A minibinder for an RHS repeat protein

The starting design is a 69-residue, three-helix minibinder aimed at an RHS repeat protein from Stenotrophomonas maltophilia.

Target sequence: MADHVRDTQGRISQIGLTRTSQARQTVVNNVTYAAFGPATGWTYGNGRQLQRPLDLDYRPQAVHDPAAGRLSLGYGYDPVGSITELKNGTGSTVLAKYAYDALGRLTQTQDGTTGTPIETYGYDATGNRTARPRRQAPPATPIPQPAIA

Starting binder: SDDEEFLAEIAFNIYQALKNPKVKQRDDAMIERMAMDYLKANGVLNSTEEKRRIIKEVILPKVRSLLNQ

In silico complex, binder last:
């Protein structure tokens, strides 16, 4: 059974889970919020944090575990809500840029630093992707990770 | 495992962006593209073909599962 604890404004601040014949476990704690807006972060039961800072339209600017070496992605948007940039964390480093057609379908990925096209996509009359030539690979700007098994 | 946790974190991160009603992207192509760009930028050593397999078999289904909740 899940239960909710609320802050002084009535918003969820903690979530507990109680399994049959077991003690209650806190699975989410310390939920933070934008003014009149969605949650901007919380702490999981294992002590790890999520931070999700929002732009002025309450769209995620990043989704971020602040512990060293942990996952962090940032997002840039155009005025109509299309994701135009993927960023490395909360910083300014742009990993990739994205272009769309008038129907909002992804037509091109571009290197985040140079703007050089990486891959281009076409669509047929039914909206299925068509064959496309490969483009130049982006320059690596890695934080190295081992290969995934 | 650490690898499964890493892939699940990528999926959850993308889901957290796409669940927002003011974000337009919901299609598989965009999910796969963002996952690929992240794996490449983090220096994941798998070949491009192996990265595509990991994305299609692990990351994309996890994002879809989360979005359909």

The binder's first two helices and the loop between them lie across the target's strands, while other binder residues meet its C-terminal tail. All structures and binding effects here are computed, not measured. Each trial swaps binder residues in the reference, the best design so far, which begins as this one.

What does V23A+Y38F do? Predicted affinity falls sharply, and no reliable pose emerges. Binder V23, in the loop, rests against target R59, Y77 and I83, and binder Y38, in helix 2, against target L71 and L73. The swaps remove bulk and a hydroxyl respectively, but their effects cannot be separated.

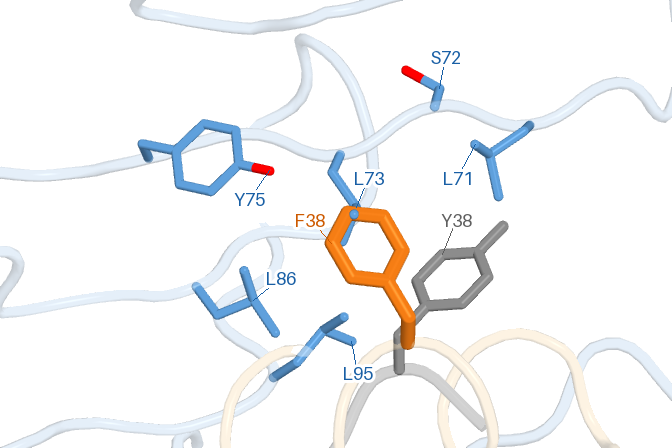
Y38F laid onto the reference pose near target L71 and L73, with the old side chain gray, the new one orange and target residues blue. Here and below, any dashes link polar atoms that lie close in one sampled model; the text counts only contacts that most of the models share.

How does N13V fare in helix 1? It is far inferior by the score, with no dependable placement. The asparagine hydrogen-bonds to target Y75 and the backbone of target V63. Valine's side chain cannot do so, which probably accounts for the loss.

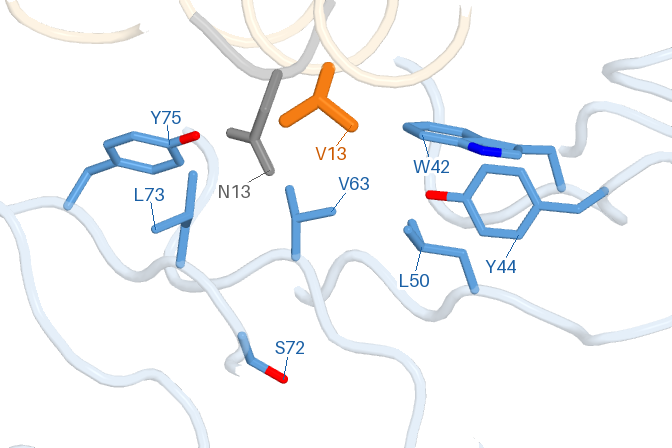
N13V beside target V63, L71, L73 and Y75.

What comes of E9H+A17G, both in helix 1? Predicted binding is much weaker, and the pose becomes uncertain. Binder E9 forms salt bridges with target R48 and R70, while binder A17 touches target Y75. Histidine gives up the negative charge and glycine can loosen a helix, so either could be responsible.

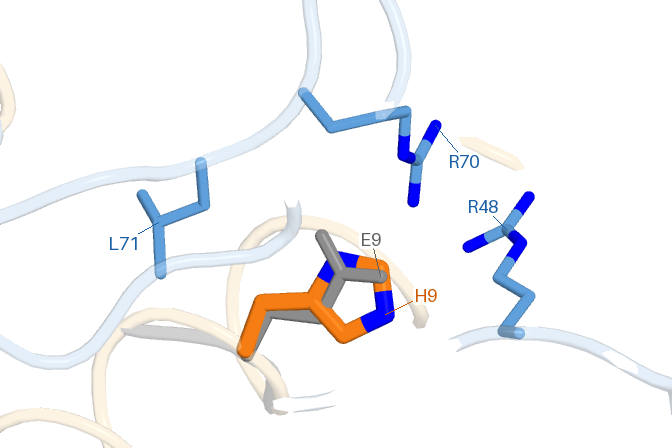
E9H laid onto the reference pose near target R48, R70 and L71.

And D3G+A41G? Predicted affinity falls steeply, leaving no trustworthy pose. Binder D3 touches target I148 and hydrogen-bonds to the backbone of A149 in the tail, and binder A41 meets target L95. Two glycines may cost both contact and helix stability.

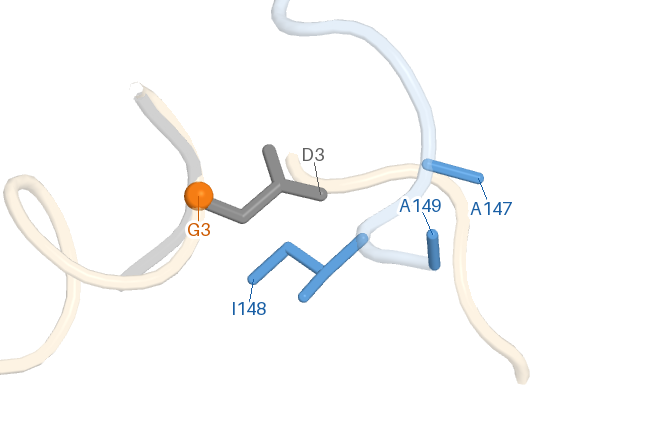
D3G laid onto the reference pose near target I148 and A149.

What about D37M in helix 2? By the score it is far inferior, and its position is unresolved. The aspartate lies against target A96 and hydrogen-bonds to target Y98. Methionine has no carboxylate, suggesting that an acidic or polar group matters here.

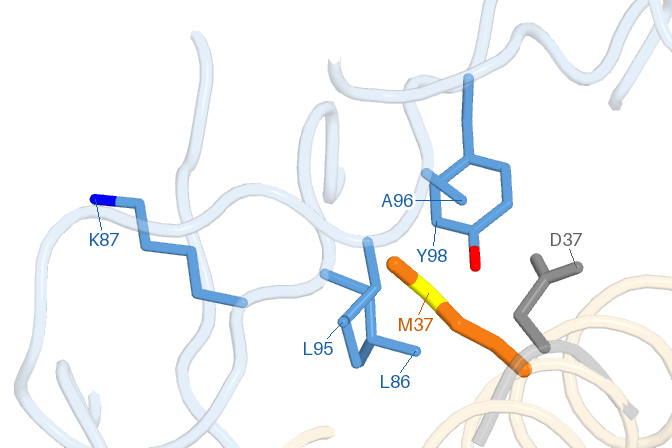
D37M laid onto the reference pose near target L95, A96 and Y98.

Where does E5A+A41V lead? Predicted binding is far weaker, without a credible pose. Alanine removes binder E5's salt bridges to target R48 and R70, and valine adds branched bulk where binder A41 meets target L95. Lost charge and crowding are both plausible causes.

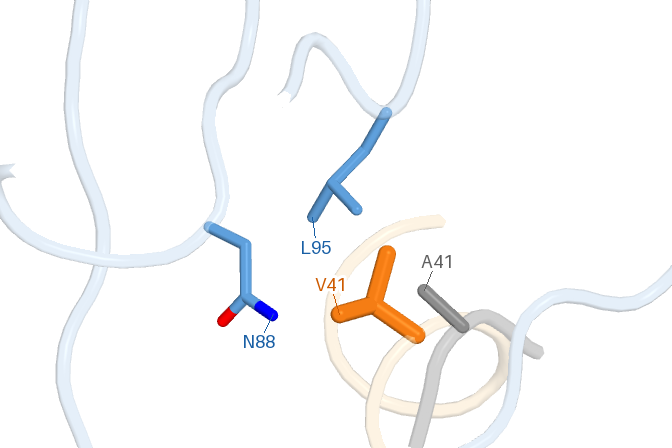
A41V laid onto the reference pose near target N88 and L95.

What happens with K19Q+V44P? Predicted affinity falls a long way, and the binder cannot be placed with confidence. Binder K19 sits near the like charge of target R52, so glutamine should ease repulsion. Binder V44, in a loop, touches target Q145 and I148, and proline might distort that loop, though it is not tested alone.

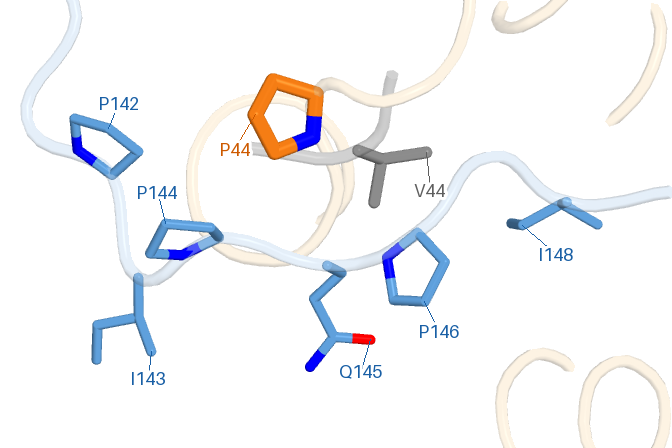
V44P laid onto the reference pose near target Q145, P146 and I148.

Does F12M in helix 1 make a difference? Predicted affinity is essentially unchanged, and the reference stays. Phenylalanine leans on target L50, whereas methionine only grazes target Y44. Binder E5 also loses its salt bridge to target R70. The aromatic ring appears dispensable.

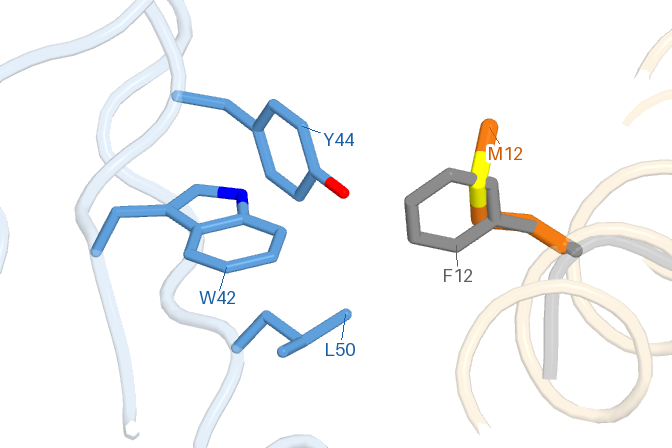
F12M among target W42, Y44 and L50.

How does Y38L compare? Predicted binding is weaker. Leucine keeps the contact with target L73 but trades L71 for L86, and binder M34 loses touch with that same L86. Tyrosine's longer side chain may fit this hydrophobic patch more fully.

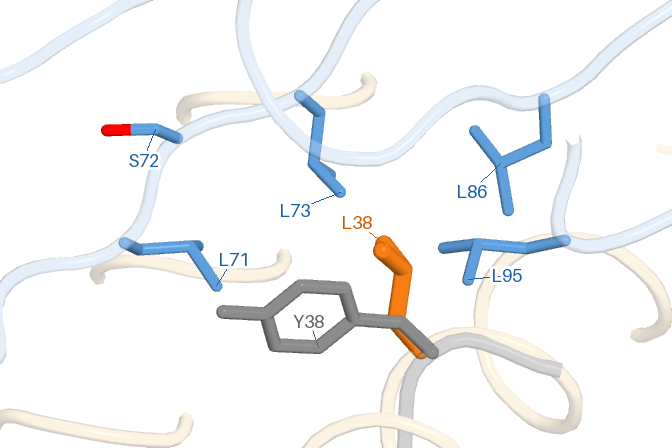
Y38L beside target L71, L73 and L86.

What does Q16E do in helix 1? The variant is far inferior by the score and has no convincing pose. The glutamine hydrogen-bonds to target R52 and touches target V63. Glutamate might seem a natural partner for arginine, so the contacts offer no clear explanation, though burying a charge could be costly.

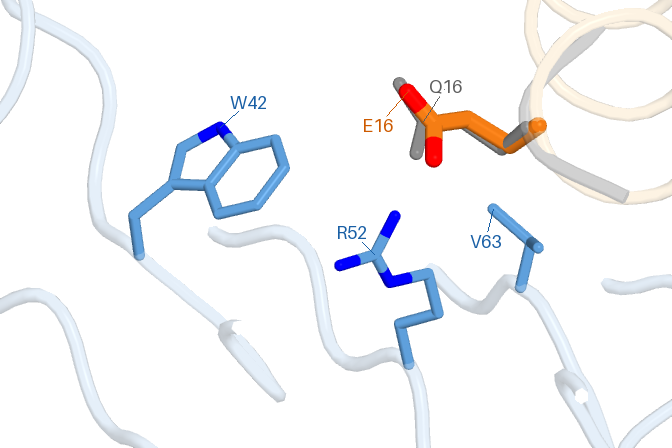
Q16E laid onto the reference pose near target W42, R52 and V63.

And M34Y in helix 2? Predicted affinity falls heavily, with no settled pose. The methionine nestles among target Y75, I83, L86 and Y98. A flexible chain can adapt to such a pocket, while a broad, rigid ring probably crowds it.

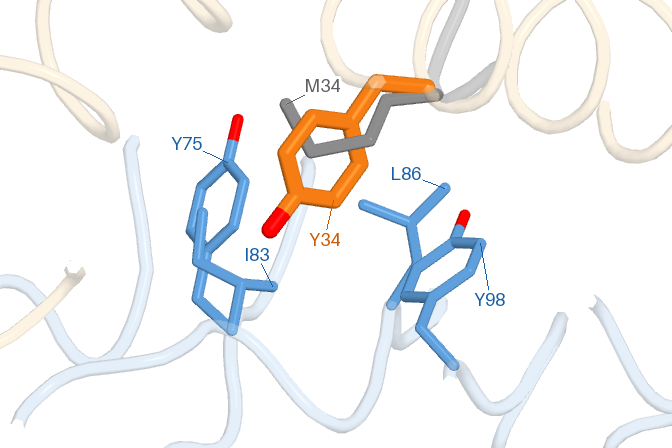
M34Y laid onto the reference pose among target Y75, I83, L86 and Y98.

What comes of F12N? Predicted affinity rises, and this becomes the reference. Asparagine exchanges the contact with target L50 for a hydrogen bond to target Y44. Binder Q16 gains contact with target W42 and a hydrogen bond from its backbone to target R52, although binder Q25 loses its hold on target I83. Since methionine made no difference, the gain may come from a short, polar side chain.

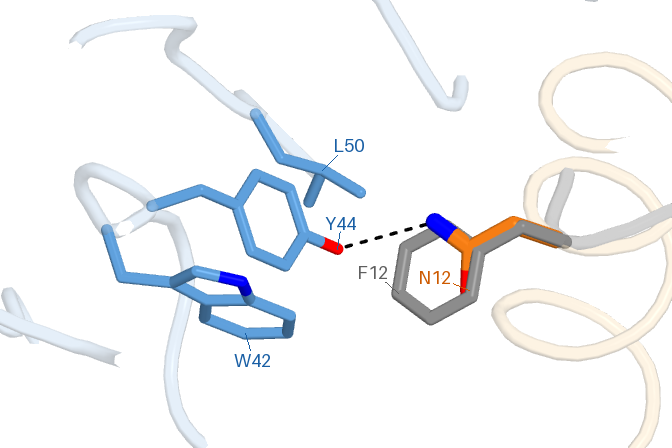
F12N among target W42, Y44 and L50.

How does Q25S+M30V fare? It is superior by the score, and both swaps are carried forward. In the reference, the binder's loop residue Q25 has no lasting contact, whereas serine hydrogen-bonds to target Y100 and the backbone of target I83. In helix 2, valine keeps methionine's contacts with target Y100 and L106 but drops Y98. The new bonds may explain the gain, but neither swap is isolated.

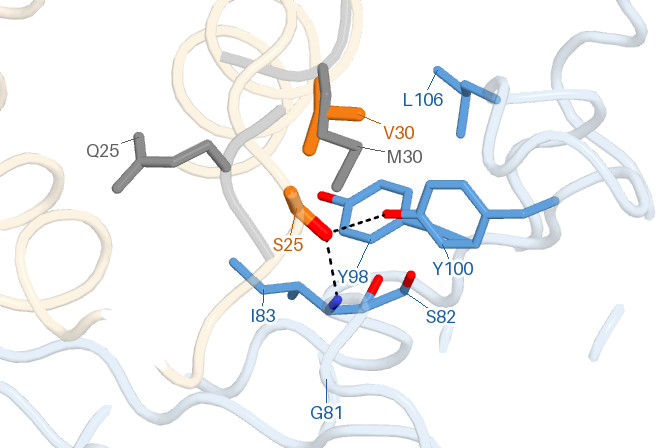
Q25S+M30V near target I83, Y98, Y100 and L106.

What about S25R+V30Y at the same positions? Predicted binding is much weaker, and no reliable pose is found. Arginine replaces the serine bonded to target I83 and Y100, and tyrosine replaces the valine against target Y100 and L106. Together they may overfill this corner.

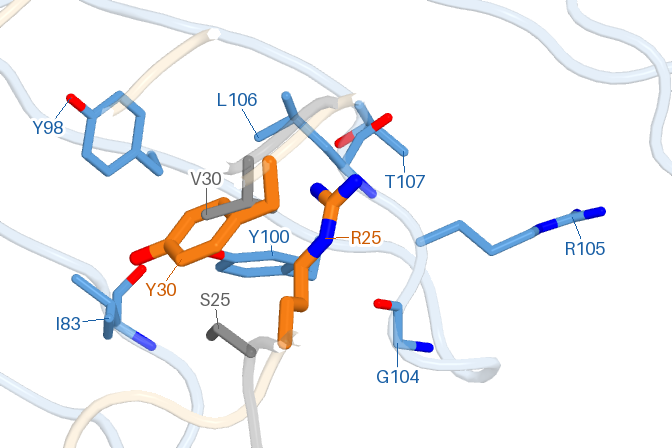
S25R+V30Y laid onto the reference pose near target I83, Y100 and L106.

Where does A17I+V23N lead? Predicted affinity falls sharply, with the placement in doubt. In the reference, binder A17 fits against target P60 and Y75, and binder V23 against target Y77 and I83. Isoleucine may be too large for the first site, or asparagine too polar for the second.

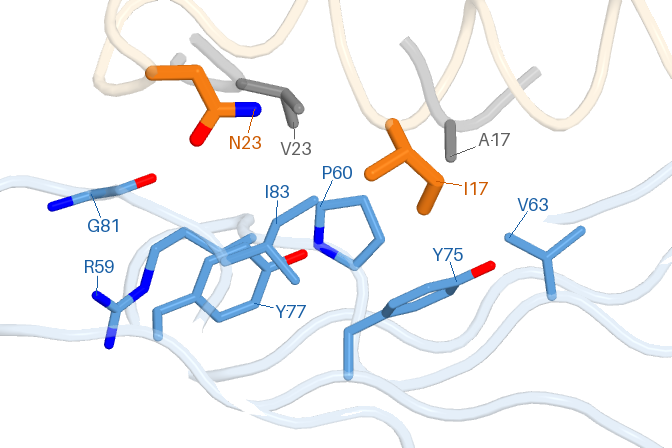
A17I+V23N near target P60, Y75, Y77 and I83.

What happens with K19M+D37E? Predicted binding is stronger, and the pair enters the reference. Methionine removes the positive charge near target R52 and only brushes it. Glutamate stays acidic but touches target L95 in place of A96 and Y98. The pose shifts: binder D27 reaches target L106, while binder N13 loses its hydrogen bond to the backbone of target V63. Reduced repulsion may help, but K19Q also removed that charge in a pair that scored far lower, so the credit is uncertain.

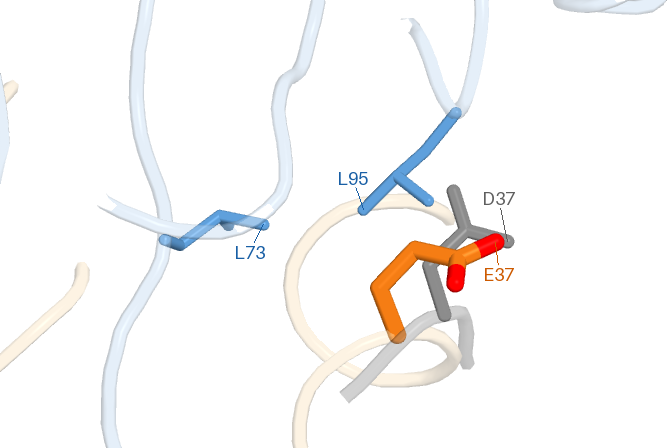
D37E near target L73 and L95, with the old binder laid onto the new pose.

The best design overall carries F12N+K19M+Q25S+M30V+D37E. It is far superior to the start by the score, and its predicted interface is confident.

Final binder: SDDEEFLAEIANNIYQALMNPKVKSRDDAVIERMAMEYLKANGVLNSTEEKRRIIKEVILPKVRSLLNQ

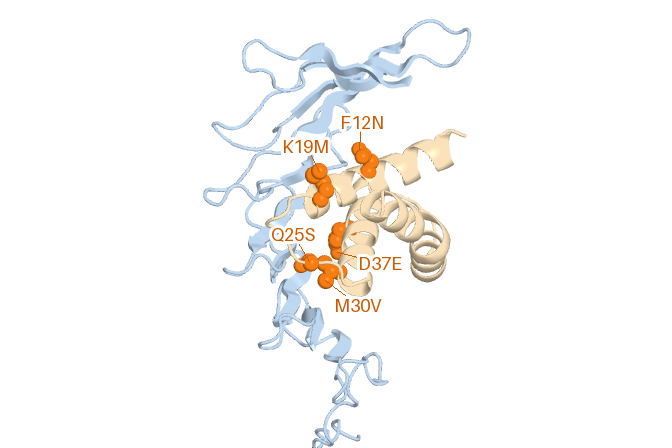
The final complex, with the target pale blue, the binder pale orange and side chains that differ from the start as orange spheres.

What, then, does this target want? Along helix 1, the predictions favor neutral, polar side chains: binder N12 bonding to target Y44, N13 beside target V63, and Q16 bonding to target R52. In helix 2, they favor flexible M34 and aromatic Y38 against the hydrophobic patch around target L73, with an acidic residue at binder position 37.

Evidence from paired swaps is less certain. It points to an acidic binder E9 facing target R48, small A17 against target Y75, hydrophobic V23 against target Y77 and I83, and compact S25 and V30 near target Y100 and L106. An uncharged residue may suit binder position 19.

The predictions argue against valine at binder position 13, glutamate at 16, tyrosine at 34, methionine at 37 and leucine at 38. More tentatively, they discourage glycine in the helices, proline at binder position 44, and large side chains at 25 and 30 together.